# Mutating a nanobody against an actinomycete protein

The target is a pyridoxamine 5'-phosphate oxidase N-terminal domain-containing protein from Actinomycetes, and the binder is a 122-residue nanobody. All structures and binding effects described here are predicted by computation rather than measured at the bench.

Target sequence: MGPVTTEFDRVSSAKYVLLTTFRKDGTPVATPLWAAADGDRLLMWTVTDSYKVKRIRRNPEVTVAACDARGKPKGPEVPARAVILDAADTDHTRDVIARKYGILGWLTMKGSLLRRGKTGTIGLAVTADDRRG

Starting design: EVQLVESGGGLVQPGGSLTLSCAASGFTILIFHMAWYRQAPGKKRELVAGIDIFGDTRYADSVKGRFTISRDNAKNSVYLQMNSLRAEDTAVYYCAADSVPDWDELDNFDYWGQGTLVTVSS

This is the structural model for those sequences.
């Protein structure tokens, strides 16, 4: 495994992951998110009608870093590529995230589904991008 | 009916302290990430402090070391202890609840309170 893959694996195990997306003018916007490893990819769960999702639709090139609960980076940013998931893969993302974050995470997820519906939140799949690294 | 009701705002001198409270009704805060936001005149609403469902906290840089957020799930309430207050802390303070931990997306919070005014002046 190369250095980018090793750092990506460490990021994937963190309680919070700092996802950096970019505005049209290149300005970075960092958001701490729940994330969970799923094979070679990192799954994230967020609000469908959010600016980070709009930024990813325009530019899927992102960075990820491990962060603490306070949102402070705990290591280097890793270049990555984000894909917005369809409904079936978003359902899978909810299950994977719920397993990582325990019973409260599961209850939070179920509560979100009741209030926002299945389309009010969406999954992201993030993979390491060695070509930028 | 779902409500978040803030209280504890008022007039306080610089260097003083104030405790804000937020009581939730119609839902349990147990499964919500809770936050305090503030909006000063002519400024955008900004995150002050957040506390997730696990009790982990985060703070805006401008309030670190001076403000403390806490939650009491049994009383269905959230608090903001504000110490060493400064004139720039003058704002309307809002309690907010969110089932998705997305602290940077203000308009996506599930519930908001009506706000309580804090004025810091001599």
């Amino acid at each position: 495994m190369g250095p980018v893959t090793t750092e990506f694996d460490r990021v994937s195990s963190a309680k919070y992951v700092l996802l950096t997306t970019f505005r049209k003018d290149g300005t970075p916007v960092a958001t701490p998110l729940w994330a969970a490893a799923d094979g070679d990819r990192l799954l994230m769960w967020t609000v469908t009608d959010s600016y980070k999702v709009k930024r990813i639709r325009r530019n899927p090139e992102v960075t990820v870093a491990a962060c603490d609960a306070r949102g402070k980076p705990k290591g280097p940013e890793v270049p990555a590529r984000a894909v917005i998931l369809d409904a079936a893969d978003t359902d899978h993302t909810r299950d994977v995230i719920a397993r990582k974050y325990g019973i409260l995470g599961w209850l939070t997820m179920k509560g979100s589904l009741l209030r926002r519906g299945k389309t009010g939140t969406i999954g992201l799949a993030v993979t390491a991008d060695d070509r930028r690294g | 009916e779902v409500q978040l009701v803030e209280s504890g705002g008022g007039l306080v001198q610089p260097g003083g302290s104030l405790t804000l409270s937020c009581a939730a009704s119609g839902f349990t805060i147990l499964i919500f990430h809770m936050a305090w936001y503030r909006q000063a005149p002519g400024k955008k609403r900004e995150l002050v402090a957040g506390i997730d469902i696990f009790g982990d906290t985060r703070y805006a840089d401008s309030v670190k070391g001076r403000f403390t957020i806490s939650r009491d799930n049994a009383k269905n309430s959230v608090y903001l202890q504000m110490n060493s207050l400064r004139a720039e802390d003058t704002a309307v303070y809002y309690c907010a609840a969110d089932s998705v931990p997305d602290w940077d997306e203000l308009d996506n919070f599930d519930y908001w309170g009506q706000g309580t005014l804090v004025t810091v002046s001599s």

Numbering is sequential along each chain, not by an antibody scheme. Mutations are always in the binder, and target residues are identified as such.

At the start, CDR1 and CDR2 lay nonpolar side chains against target Trp34, Tyr101, Leu104 and Leu107. In CDR3, Val100 and Pro101 rest on strands around target Trp45. Acidic residues meet the surrounding positive charges: Asp56 pairs with target Lys15, Asp102 and Glu105 with target Lys52, and Asp98 and Asp110 with target Arg116.

## 1. Asn108→Val and Asp110→Gln

This CDR3 pair is expected to reduce affinity. Val108 keeps the contact with target Val47 and the backbone hydrogen bond to target Arg116. Gln110 gives up salt bridges to target Arg115 and Arg116 and offers almost no packing in return, a plausible source of the loss. The starting design remains the running best.

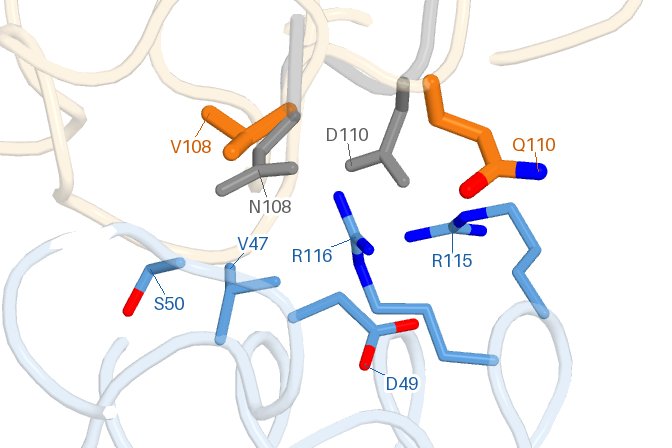
Asn108→Val and Asp110→Gln near target Val47, Arg115 and Arg116, with old side chains gray, new ones orange and target residues blue. Throughout, dashed lines are the polar contacts of just the one model drawn; the discussion ignores those that don't recur across predictions.

## 2. Asp52→Glu and Asp56→Glu

With both CDR2 acids lengthened, predicted affinity decreases. Glu52 still hydrogen-bonds to target Tyr16, but Glu56 loses the salt bridge to target Lys15, and the distant Asp110 loses its bridge to target Arg115. Charge is unchanged, so the reach of these side chains probably matters.

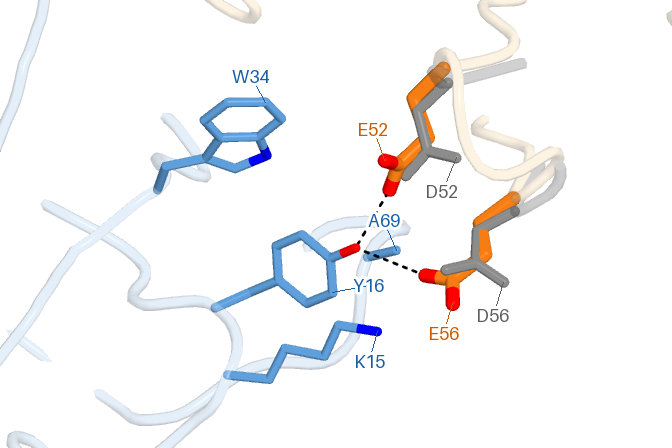
Asp52→Glu and Asp56→Glu beside target Lys15, Tyr16 and Ala69.

## 3. Phe32→Tyr and Val100→Ile

This mutant is predicted to be deleterious. In CDR1, Phe32 leans on target Arg115, whereas Tyr32 finds no stable partner. Ile100 keeps valine's contacts and adds target Thr121, while binder Lys64 comes near the like-charged target Arg70. Lost packing, crowding or repulsion could each contribute.

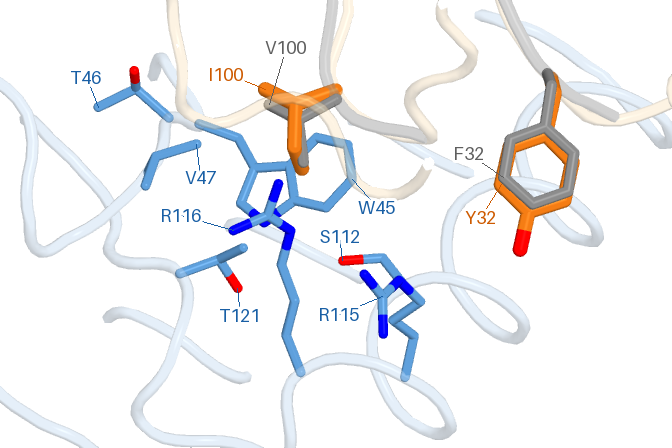
Phe32→Tyr and Val100→Ile with target Trp45, Val47, Arg115 and Thr121.

## 4. Ile31→Trp and Asp110→Asn

The modelled interface deteriorates sharply. Ile31 in CDR1 ordinarily touches target Leu107 and hydrogen-bonds through its backbone to target Thr108, while Asp110 bridges two target arginines. The mutant cannot be placed reliably, so a poor fit of the bulky indole against the helix is only a guess.

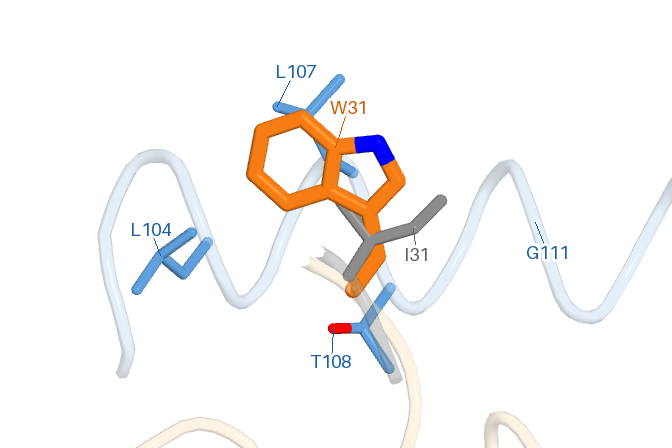
Ile31→Trp beside target Leu104, Leu107, Thr108 and Gly111.

## 5. Ser99→Gln and Asn108→Leu

These CDR3 mutations are expected to enhance affinity. Ser99 reaches only target Ser112 and Arg115. The longer Gln99 keeps both, adds target Thr108 and Gly111, and hydrogen-bonds to the backbone of target Ser112. Leu108 retains asparagine's contacts and extends to target Ser50. Both seem to cover more surface without sacrificing hydrogen bonds, and they enter the running best together.

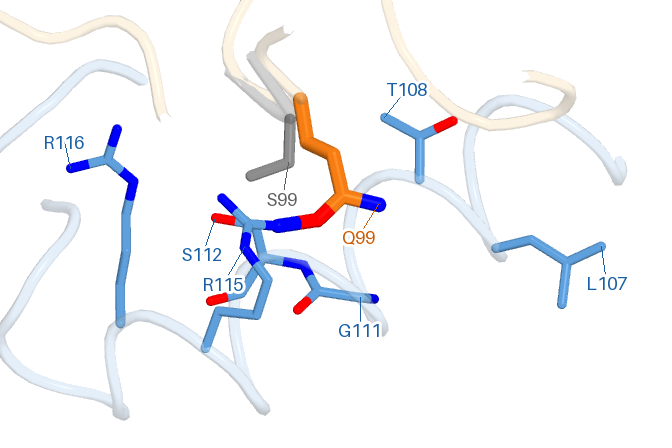
Ser99→Gln with target Thr108, Gly111, Ser112 and Arg115.

## 6. His33→Asn and Val100→Ala

Shrinking these side chains is predicted to diminish binding. Asn33 in CDR1 loses the histidine ring's contact with target Trp34. Ala100 only grazes the surface, where valine sits against target Trp45, Thr46 and Val47. Binder Asp104 also lets go of target Thr31. The smaller residues probably leave the interface underfilled, and neither is kept.

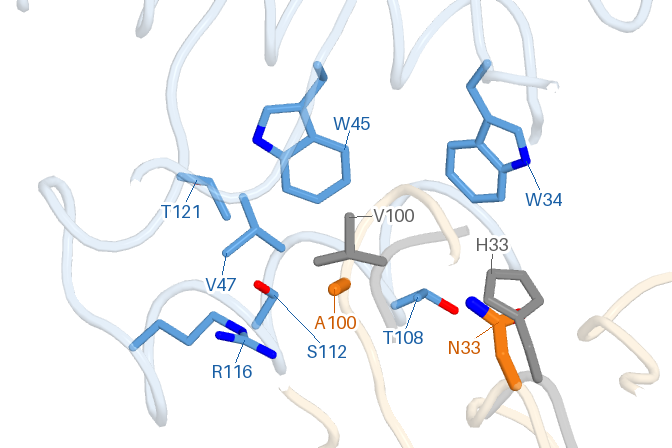
His33→Asn and Val100→Ala near target Trp34, Trp45 and Val47.

## 7. Ile53→Val and Gln99→Ser

Predicted affinity decreases with this pair. Val53 in CDR2, one carbon smaller, holds target Trp34 but no longer reaches target Leu104. Ser99 surrenders target Thr108 and Gly111, along with the hydrogen bond to the helix backbone. Both changes thin the packing, so either could be responsible.

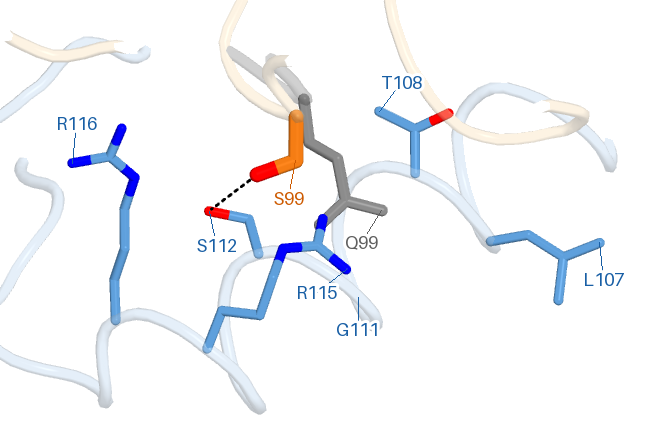
Gln99→Ser beside target Thr108, Gly111, Ser112 and Arg115.

## 8. Leu30→Met and Phe54→Met

The two methionines are expected to reduce affinity greatly. Met30 in CDR1 largely withdraws from target Leu104. In CDR2, Phe54 spans target Lys15, Trp34 and Tyr101, of which Met54 retains only the last. A flexible chain appears to be a poor substitute for a broad ring here, although Met30 may share the cost.

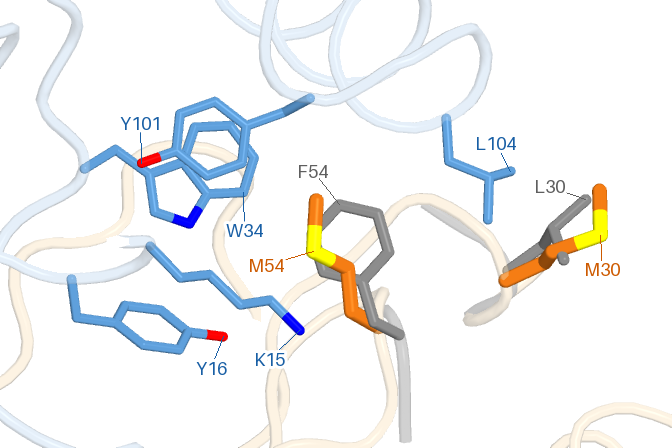
Leu30→Met and Phe54→Met with target Lys15, Trp34, Tyr101 and Leu104.

## 9. Gln99→Leu and Asp110→Asn

Here the modelled interface deteriorates. Leu99 covers the same helix residues as glutamine but cannot make its side-chain hydrogen bonds. Asn110 loses both salt bridges and the packing against target Arg115. As in mutant 1, an amide at 110 removes interactions without replacing them, which may explain the decline.

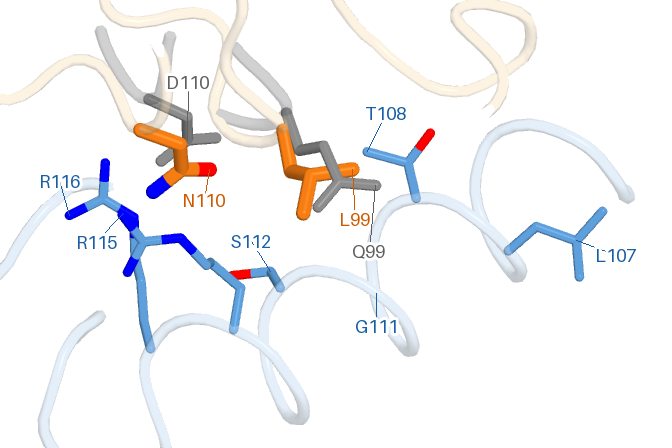
Gln99→Leu and Asp110→Asn near target Ser112, Arg115 and Arg116.

## 10. His33→Phe and Phe54→Trp

This aromatic pair is predicted to boost binding. Phe33 stays against target Trp34 and also reaches target Thr108. Trp54 presents a larger ring to the same target residues as before, Lys15, Trp34 and Tyr101. Elsewhere, Asp52 gains a salt bridge to target Lys15 and a few packing contacts shift. Fuller burial around target Trp34 is a reasonable explanation, and both mutations join the running best.

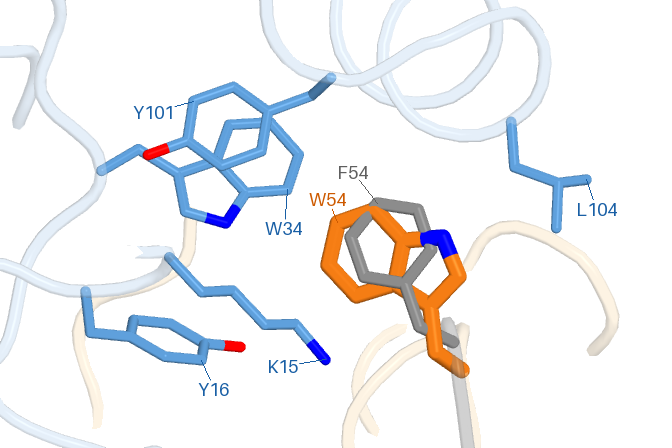
Phe54→Trp among target Lys15, Trp34 and Tyr101.

## 11. Asp52→Lys and Gln99→Trp

Predicted affinity falls steeply, and no dependable binding pose emerges. In the running best, Asp52 engages target Lys15 and Tyr16, while Gln99 lies close along the helix. Lysine would set like charges together and tryptophan might crowd the helix, but both explanations are inferred from the earlier pose.

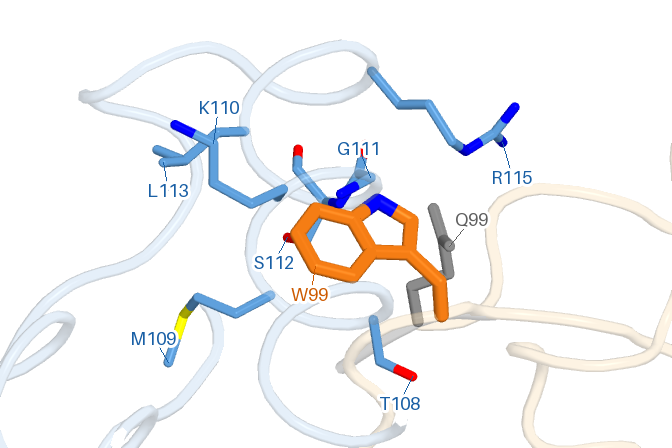
Gln99→Trp overlaid on the earlier design's pose, with target Thr108, Gly111, Ser112 and Arg115.

## 12. Thr57→Val and Asp110→Leu

Together these mutations are predicted to be beneficial. Position 57 in CDR2 only brushes target Ala69 and Arg70, before and after. Leu110 loses both salt bridges yet stays against target Arg115, unlike the amides tried there. No new contact explains the gain. Leucine may suit the arginine's aliphatic stem while avoiding the cost of stripping water from a carboxylate. This mutant becomes the running best.

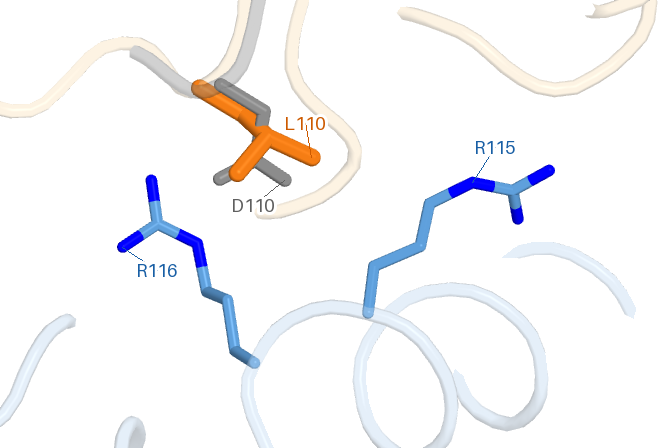
Asp110→Leu beside target Arg115 and Arg116.

## 13. Asp98→Tyr and Glu105→Thr

Replacing these CDR3 acids is predicted to be strongly deleterious. Asp98 pairs with target Arg116, while Glu105 pairs with target Lys52 and hydrogen-bonds to the backbone of target Tyr51 and Lys52. The mutant's placement is too uncertain to read new contacts from, but at least one of these acids is probably an anchor.

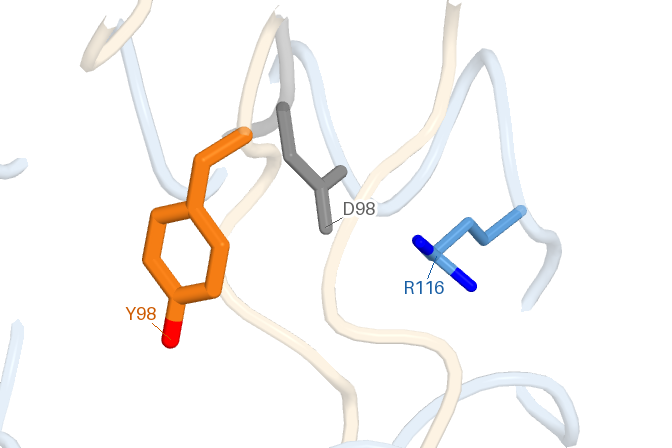
Asp98→Tyr superimposed on the earlier design's pose, next to target Arg116.

## 14. Asp102→Thr and Asp104→His

This CDR3 mutant is predicted to be neutral. Thr102 loses contact with target Leu33, a hydrogen bond to target Thr46 and a salt bridge to target Lys52. His104 settles against target Thr31 and Pro32, which aspartate scarcely reaches. The changes may offset each other, and the running best stands.

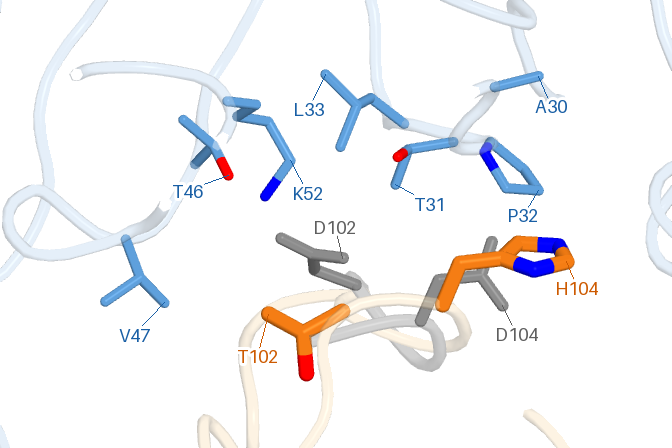
Asp102→Thr and Asp104→His with target Thr31, Pro32, Thr46 and Lys52.

## 15. Val57→Ala and Tyr111→Trp

Predicted affinity is essentially unchanged. Ala57 remains at the fringe of the interface. At the end of CDR3, Trp111 rests on target Arg115 as tyrosine does, but without the hydrogen bond, suggesting that an aromatic face may suffice. Neither mutation is adopted.

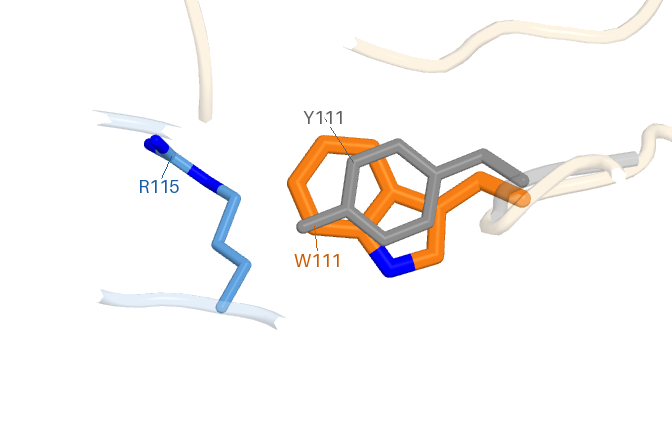
Tyr111→Trp next to target Arg115.

## 16. Phe32→Tyr and Gln99→Leu

These mutations are expected to leave affinity about the same. Tyr32 loosens its contact with target Arg115, while Leu99 trades hydrogen bonds for packing on that arginine. Phe33 also regains target Thr108. This hints that Ile100 and Asn110 are the costlier changes in mutants 3 and 9, though the backgrounds differ. The running best is retained.

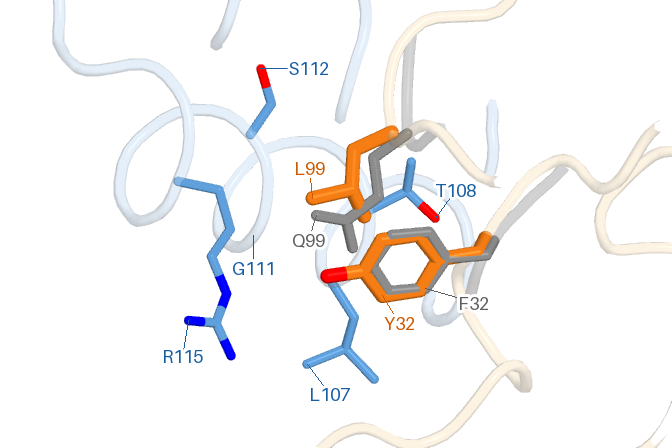
Phe32→Tyr and Gln99→Leu near target Thr108, Ser112 and Arg115.

## 17. Asp56→Gln and Pro101→Tyr

This combination is predicted to diminish binding. Gln56 touches target Ala69, but target Lys15 loses its salt bridges to both binder positions 56 and 52. Tyr101 keeps target Trp34, adds target Tyr16, Pro32 and Leu33, and hydrogen-bonds to the backbone of target Ala69, yet leaves target Trp45. The additions apparently fail to repay the lost charge pairs or proline's fit and rigidity, and the mutant is set aside.

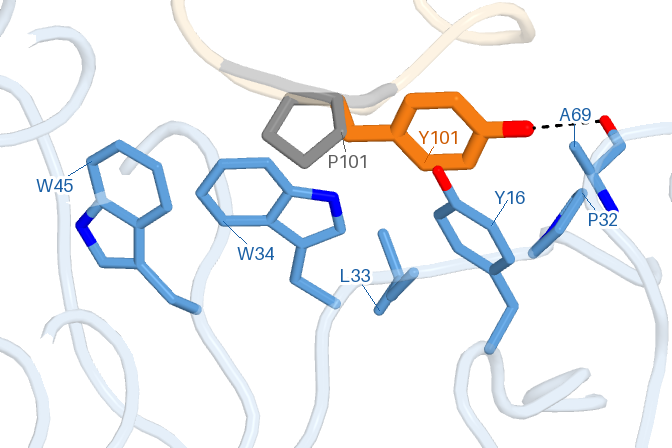
Pro101→Tyr among target Tyr16, Pro32, Trp34, Trp45 and Ala69.

## The final design

The overall best is mutant 12, whose predicted affinity is far above that of the start, with a confidently modelled interface. It carries His33→Phe, Phe54→Trp, Thr57→Val, Ser99→Gln, Asn108→Leu and Asp110→Leu.

Final sequence: EVQLVESGGGLVQPGGSLTLSCAASGFTILIFFMAWYRQAPGKKRELVAGIDIWGDVRYADSVKGRFTISRDNAKNSVYLQMNSLRAEDTAVYYCAADQVPDWDELDLFLYWGQGTLVTVSS

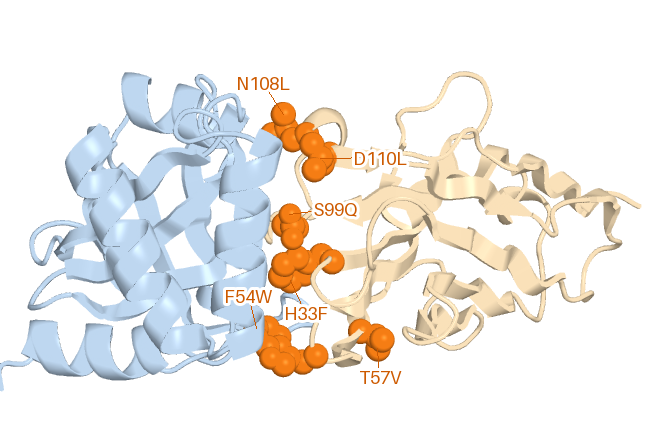
The whole final complex, with the target pale blue, the binder pale orange and side chains that differ from the start as orange spheres.

## What this target wants from a binder

Because every mutant changes two residues, preferences at single positions are inferences. The predictions favor a well-filled nonpolar center, with aromatic rings at binder positions 33 and 54 and isoleucine at 53 around target Trp34, and the compact Val100 and Pro101 against target Trp45. Along the target helix, they favor glutamine at 99 over serine, with leucine apparently tolerated. Leucine also suits 108 and 110, and either tyrosine or tryptophan serves at 111.

Around this center, the predictions favor selected acids: Asp52 and Asp56 for target Lys15, Asp98 for target Arg116 and Glu105 for target Lys52. The salt bridges at binder positions 102 and 110 appear replaceable when packing is kept or added nearby.

The changes to avoid, on these predictions, are shrinking the central side chains, lengthening, neutralizing or reversing the CDR2 acids, placing an amide at 110, and introducing large aromatics at 31, 98, 99 or 101.